# Mutations in an antibody Fv modelled against a bacterial enamine/imine deaminase

Target, enamine/imine deaminase: MEFDRELISNGNPMEAVVGFSRAVRVGPFIAVGGTAPVGADGKTVGVGDVAAQTRQCIEIIKAALEQAGSGLHDVVRTRIILTDINNWKAAIDVRKDYFRDVRPVDTIMAIDRFVNPEWLIEIEADAVIADWAG

Starting antibody Fv, heavy and light variable domains: VH: DVQLQESGPSLVKPSQTLSLTCSVTGDTSKIGVLSWIRKFPGNRLEYMGFVMYDGFTHYNPSLKSRISITRDTSKNQYYLDLNSVTTEDTATYYCANYQGEYWGQGTLVTVSA VL: DIVLTQSPATLSVTPGNSVSLSCRASQSVNKSLHWYQQKSHESPRLLIKYATKSVSGIPSRFSGSGSGTDFTLSINSVETEDFGMYFCQQSKFLPPTFGGGTKLEIK

The two are predicted to dock like this:
Amino acid sequence: MEFDRELISNGNPMEAVVGFSRAVRVGPFIAVGGTAPVGADGKTVGVGDVAAQTRQCIEIIKAALEQAGSGLHDVVRTRIILTDINNWKAAIDVRKDYFRDVRPVDTIMAIDRFVNPEWLIEIEADAVIADWAG
Amino acid sequence: DVQLQESGPSLVKPSQTLSLTCSVTGDTSKIGVLSWIRKFPGNRLEYMGFVMYDGFTHYNPSLKSRISITRDTSKNQYYLDLNSVTTEDTATYYCANYQGEYWGQGTLVTVSA
Amino acid sequence: DIVLTQSPATLSVTPGNSVSLSCRASQSVNKSLHWYQQKSHESPRLLIKYATKSVSGIPSRFSGSGSGTDFTLSINSVETEDFGMYFCQQSKFLPPTFGGGTKLEIK
């Protein structure tokens, strides 16, 4: 069986420069890339505020999923990547507001730093369209 | 809301540098990547290049040795320089955000002796 | 560079009728194809983004379809304000490129 492949863009010119997508859908499967808490101007939303940054990341993921014909209800995996593991509770409290009923699998970890030092968090997500008719 | 406006000379002599300014007013947070596009006589549009909020630039290879796009964040202004112009550079020049949602009014630049 | 070929070059239509404008890419641009309208003495106006997505403030009579290499802009029940030039533009590859345009004129 051969699935169609759809590249989802949010208008970031670096997609063409580097060769990546906001999200990729292959049939019912959607991979949403690592998502930093940025606004339309590329500036960090909620500098110093991990809760605000977590909300921004999830809203960007939600928009990408909606572009792909899906939504947060189809998310099966999240990965939360922090720069300070002690922020895990603040990040999880925000995530809970979005995923309480959906309950995707999760990994939470910390790394040394992101490309932009203002980013306290990035989130990636995978989704599967459960009622997809292929 | 956000507004873009091009300004600069309407006449430039061959071999000179064409220099234009794009001024951004209103909600400047809506402009993260600023592009320059030109429309030649005969309705042909050419994408010239862009500059991102962090200063990264990309230029159309057809112009790469002649074009420079820069910005002044304190003035919310973006600049286009096109060196060594010829009559073939006569066009209406636009600034726009990269996604094409916001455009300036355009400014006609004629290259003539 | 990716070449976008628009057809027809000119399309004459009586207001109230529906039309379709074609854009064909020299290689697949997936859905990274956008449509613009440009009336005389005005700047381009984004109508449809990513082949099919509506843009806020654009009348619902404008719709887009297609993926890959073949794209269509449809205008249901053309109004007199719709006459002008229409351009497609791809953003999958750098530099972004525009089609040669379709002129929509009154029949």

The site centres on the target's loop from Ser9 to Asn12 and the helical residues Pro13, Met14, Ala16 and Val17. Strand residue Leu7, a second loop at Ala40 to Gly42, and helical Gln67 lie around it. In the starting design, the heavy chain surrounds Pro13 and reaches the second loop, while the light chain meets Leu7, Ser9, Ala16, Val17 and Gln67.

Every structure and binding outcome here is computed, and none is measured. Numbering is sequential along each chain and follows no antibody convention.

## Trial 1: heavy G32A

The heavy G32A variant shows essentially unchanged predicted binding. Gly32, in CDR-H1, only grazes target Ala40 and Asp41, whereas alanine rests against Asp41. The added methyl group appears to fit without contributing much, and the starting design is kept.

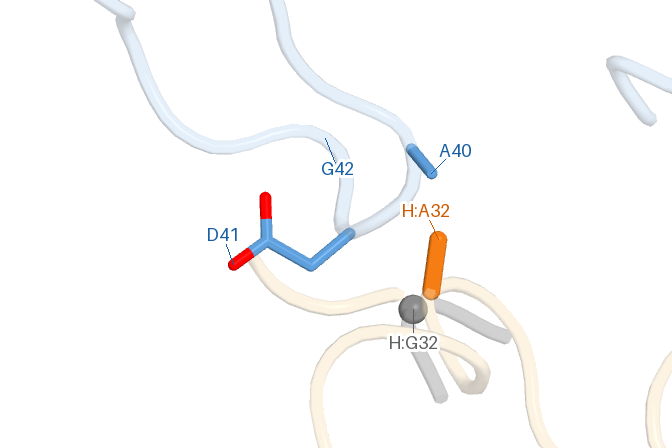
Heavy G32A beside target Ala40, Asp41 and Gly42, with the old side chain gray, the new one orange and target residues blue. Throughout, dashed lines are the polar contacts of just the one model drawn; the description keeps to bonds found in a majority of the models.

## Trial 2: heavy V33Q/F56I

Heavy V33Q/F56I leaves the modelled hold on the target far looser, and the pair is dropped. Val33 in CDR-H1 normally lies against target Pro13, and Phe56 in CDR-H2 covers Met14 and Val17. The variant has no reliable placement, so its contacts are unknown. A longer polar side chain beside the proline, or the loss of the aromatic ring, could be responsible.

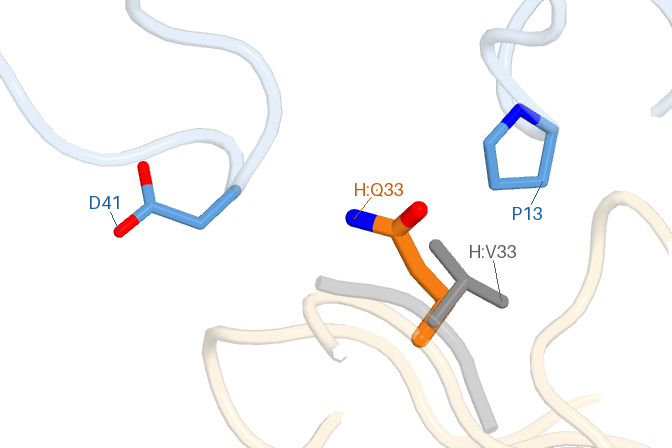
Heavy V33Q with target Pro13 and Asp41.

## Trial 3: heavy Y98F/light S91T

Incorporating heavy Y98F/light S91T is not expected to alter affinity appreciably. In CDR-H3, phenylalanine contacts target Pro13 as tyrosine does, suggesting that the ring supplies this interaction. In CDR-L3, Ser91 brushes target Ala16, while threonine makes no persistent contact. Neither mutation is retained.

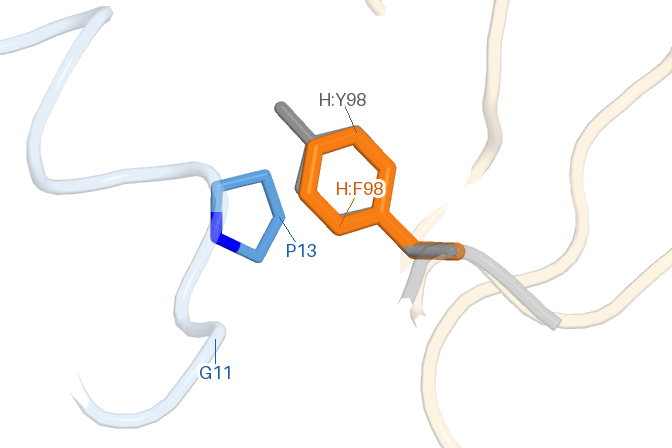
Heavy Y98F with target Gly11 and Pro13.

## Trial 4: light Y50E/S91T

Judged against the best design so far, the light Y50E/S91T variant's predicted hold is neither firmer nor looser. Tyr50 in CDR-L2 lies against target Ser9 and hydrogen-bonds to it, whereas glutamate only skims Ser9 and Gln67. Thr91, like serine, grazes target Ala16. Losing the tyrosine's interactions costs little in this pairing, and the starting design stands.

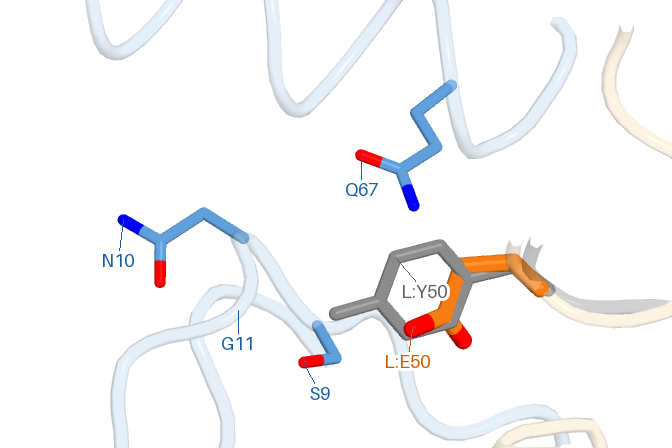
Light Y50E with target Ser9, Asn10, Gly11 and Gln67.

## Trial 5: heavy Y53R/light V55L

Heavy Y53R/light V55L is a downgrade to predicted binding and is discarded. Heavy Tyr53, in CDR-H2, rests on target Asp41 and Gly42. Arginine hydrogen-bonds to the Asp41 backbone but presses against target Lys43, where repulsion between positive charges may outweigh the new bond. Light position 55 has no lasting target contact with either residue, although nearby light Lys53 loses its hydrogen bond to the target Gln67 backbone.

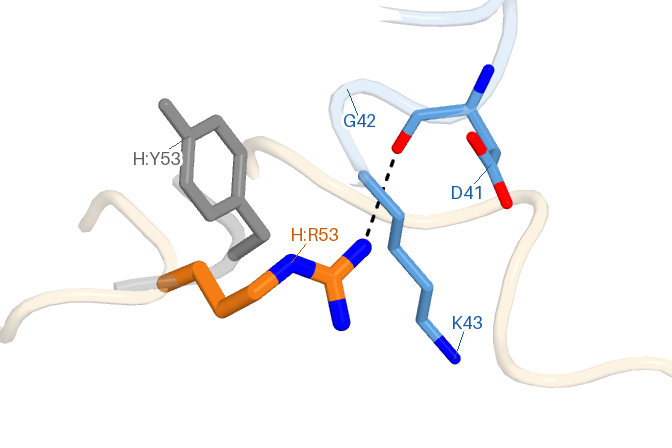
Heavy Y53R with target Asp41, Gly42 and Lys43.

## Trial 6: heavy S29G/light N30L

The heavy S29G/light N30L variant shows reduced binding in the model and is set aside. Heavy Ser29 in CDR-H1 grazes target Ala40 and Asp41, and glycine grazes only Asp41. Light position 30, in CDR-L1, contacts target Leu7 as either asparagine or leucine. These small differences do not explain the loss, though glycine may loosen its loop and leucine lacks asparagine's hydrogen-bonding amide.

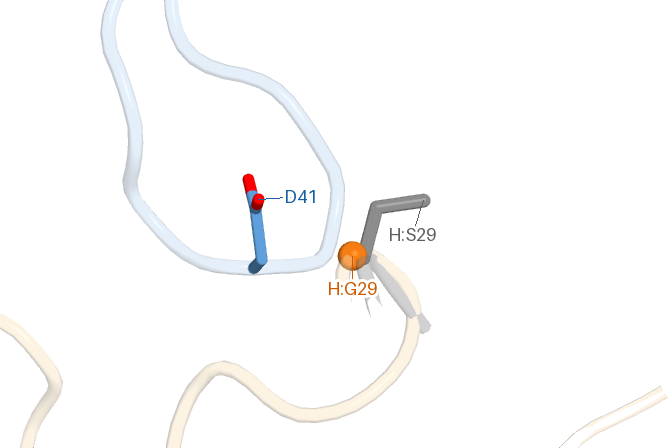
Heavy S29G with target Asp41.

## Trial 7: heavy Y98F

Heavy Y98F alone leaves the computed hold about as it was. The ring again stays against target Pro13, so the hydroxyl appears dispensable. With nothing gained by removing it, Tyr98 remains.

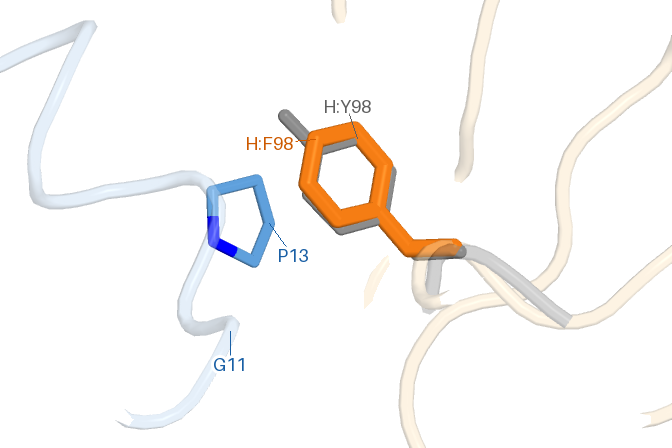
Heavy Y98F, as a single mutation, with target Gly11 and Pro13.

## Trial 8: heavy V33T/light F93Y

Incorporating heavy V33T/light F93Y is predicted to boost affinity, and this becomes the best design so far. Threonine shares valine's compact, branched shape and preserves the contact with target Pro13. Its acceptance suggests that any difficulty with glutamine here reflects length or shape more than polarity. Light position 93, in CDR-L3, makes no steady target contact before or after. The contacts neither explain the gain nor assign it to one mutation.

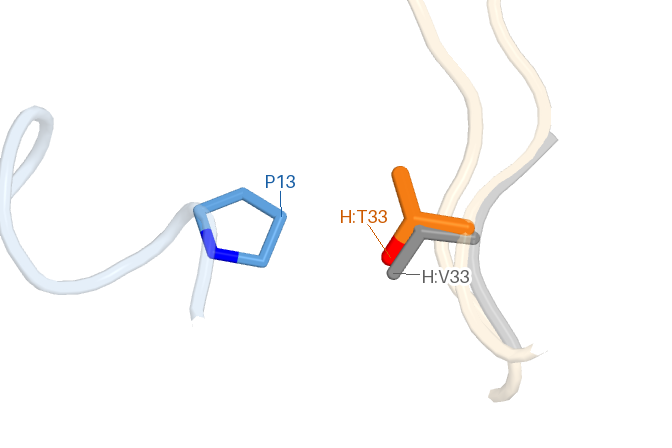
Heavy V33T with target Pro13.

## Trial 9: heavy M52R/light S91R

Against the best design so far, the heavy M52R/light S91R variant's predicted hold is much looser, and it is not pursued. Heavy Met52 in CDR-H2 sits against target Pro13 and Met14, while light Ser91 just reaches Ala16. No dependable bound arrangement emerges with the arginines. Both bring long, charged side chains toward a nonpolar surface, so either could be disruptive.

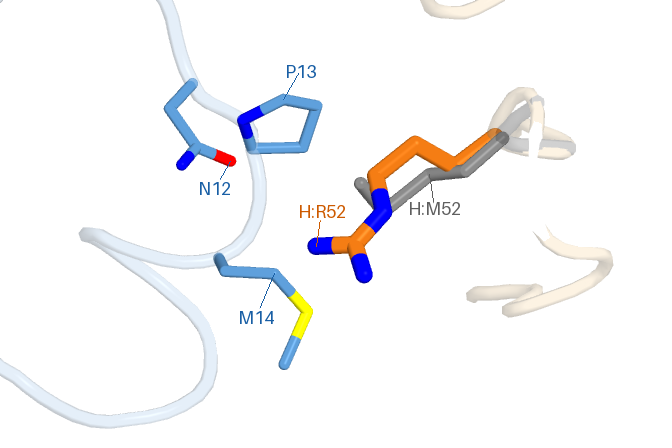
Heavy M52R, laid onto the earlier design's pose, with target Asn12, Pro13 and Met14.

## Trial 10: heavy G32Y/light Y50A

Heavy G32Y/light Y50A amounts to a large downgrade to modelled binding and is dropped. The variant cannot be positioned with confidence. Alanine cannot reproduce light Tyr50's hydrogen bond to target Ser9, but losing that bond was tolerated in trial 4. Crowding by a tyrosine at heavy position 32, near target Ala40 and Asp41, is therefore plausible, although the mutations are not separated.

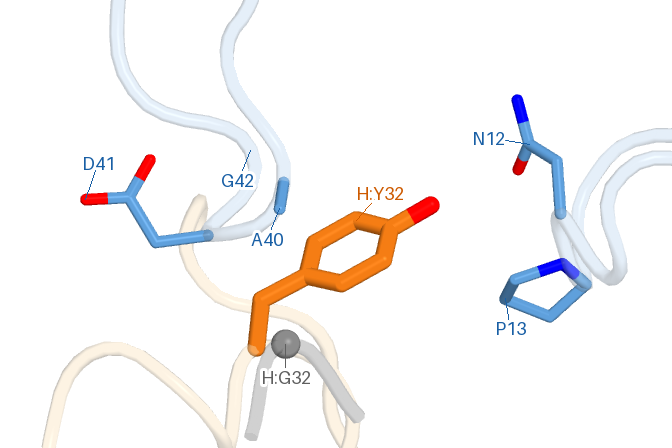
Heavy G32Y with target Asn12, Pro13, Ala40, Asp41 and Gly42.

## Trial 11: heavy L34V/light P96V

The heavy L34V/light P96V variant shows improved predicted binding, and both mutations are carried forward. Neither heavy position 34 in CDR-H1 nor light position 96 in CDR-L3 consistently touches the target, before or after. Any benefit is presumably indirect, perhaps through the shape of the loops that hold neighbouring contact residues.

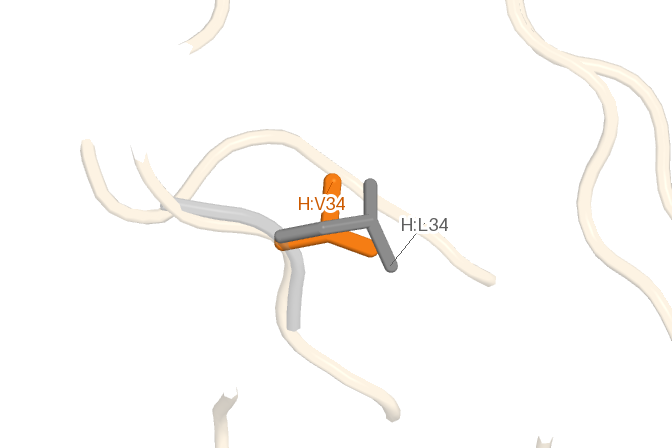
Heavy L34V, with no target residue close enough to be drawn.

## Trial 12: light K92M

Light K92M leaves the predicted hold tighter and is adopted. Lys92 in CDR-L3 only brushes target Leu7 and Ala16, whereas methionine settles against Leu7. Light Asn30 also gains hydrogen bonds to the backbone of target Arg5 and Leu7. An uncharged, flexible side chain probably suits the leucine better and may help seat CDR-L1 along the strand.

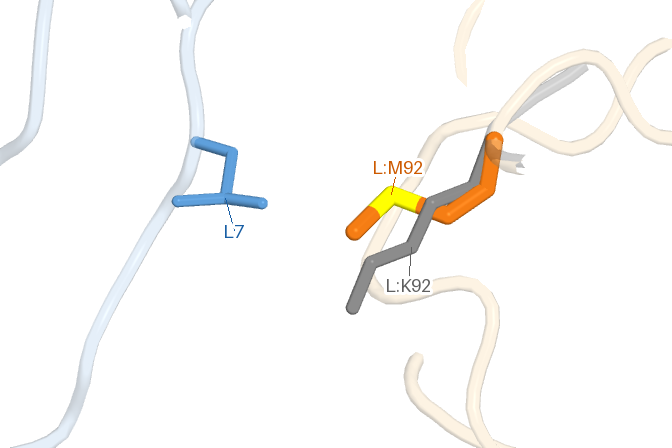
Light K92M with target Leu7.

## Trial 13: heavy G32K/F56Y

Incorporating heavy G32K/F56Y is expected to reduce affinity, so the trial 12 design is kept. Lysine reaches target Asp41 and Gly42, beyond glycine's faint contact, but heavy Tyr53 loses its contact with Gly42. Tyr56 covers target Met14 and Val17 as phenylalanine does. The lysine may displace a useful neighbour, consistent with limited room at position 32, or the new hydroxyl may suit the nonpolar patch poorly.

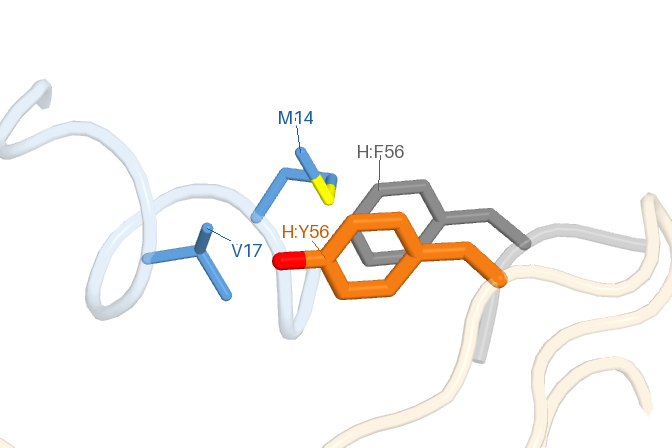
Heavy F56Y with target Met14 and Val17.

## Trial 14: heavy F50Q

Compared with the best design so far, the heavy F50Q variant's computed hold is far looser, and the mutation is rejected. Phe50 in CDR-H2 lies against target Pro13, which glutamine scarcely reaches. Aromatic faces pair well with proline rings, and a flexible amide apparently cannot replace that contact.

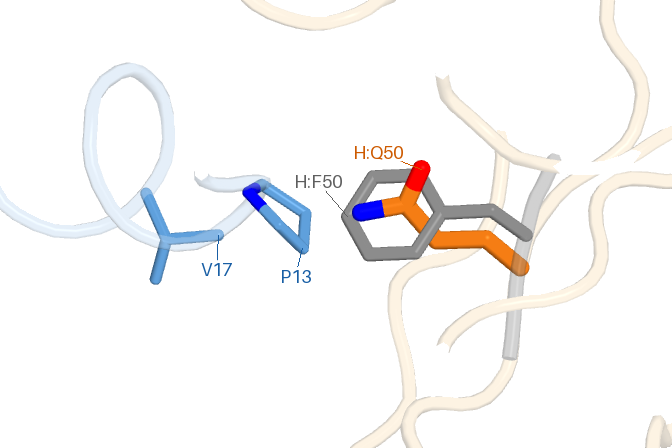
Heavy F50Q with target Pro13 and Val17.

## The final design

The best design overall comes from trial 12 and carries heavy V33T/L34V and light K92M/F93Y/P96V. It has a confidently modelled interface and is predicted to bind far better than the starting design.

Final sequence: VH: DVQLQESGPSLVKPSQTLSLTCSVTGDTSKIGTVSWIRKFPGNRLEYMGFVMYDGFTHYNPSLKSRISITRDTSKNQYYLDLNSVTTEDTATYYCANYQGEYWGQGTLVTVSA VL: DIVLTQSPATLSVTPGNSVSLSCRASQSVNKSLHWYQQKSHESPRLLIKYATKSVSGIPSRFSGSGSGTDFTLSINSVETEDFGMYFCQQSMYLPVTFGGGTKLEIK

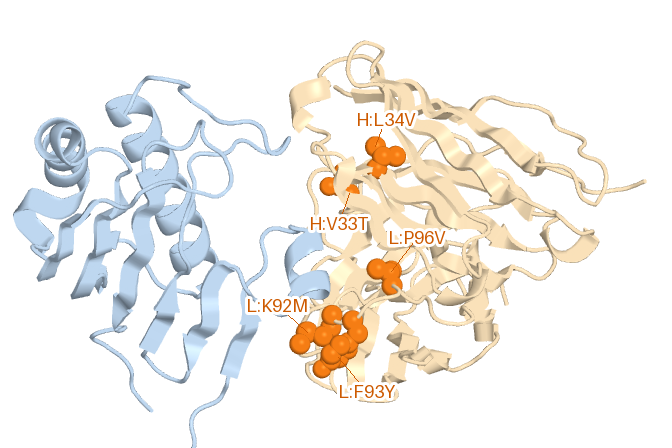
The whole final complex, with the target pale blue, the binder pale orange and side chains that differ from the start shown as orange spheres.

## What the predictions favor against this target

The predictions favor a mostly nonpolar enclosure around target Pro13, Met14 and Val17. It is built from aromatic rings at heavy positions 50, 56 and 98, methionine at heavy 52, a compact branched residue at heavy 33, and light Leu94. The aromatic ring at heavy 50 has the clearest individual support. At target Leu7, methionine is preferred to lysine at light 92.

Hydrogen bonds secure the surrounding surface. Light Asn30 binds the backbone of target Arg5 and Leu7, heavy Gln99 and light Tyr50 bind that of Gly11, and heavy Ser29 pairs backbone to backbone with Asp41. Light Tyr50 also bonds to target Ser9, although it appears replaceable by glutamate.

The predictions disfavor glutamine at heavy 50. On the weaker evidence of paired mutations, they also argue against bulk at heavy 32, long polar or charged side chains facing target Pro13, and positive charge beside target Lys43.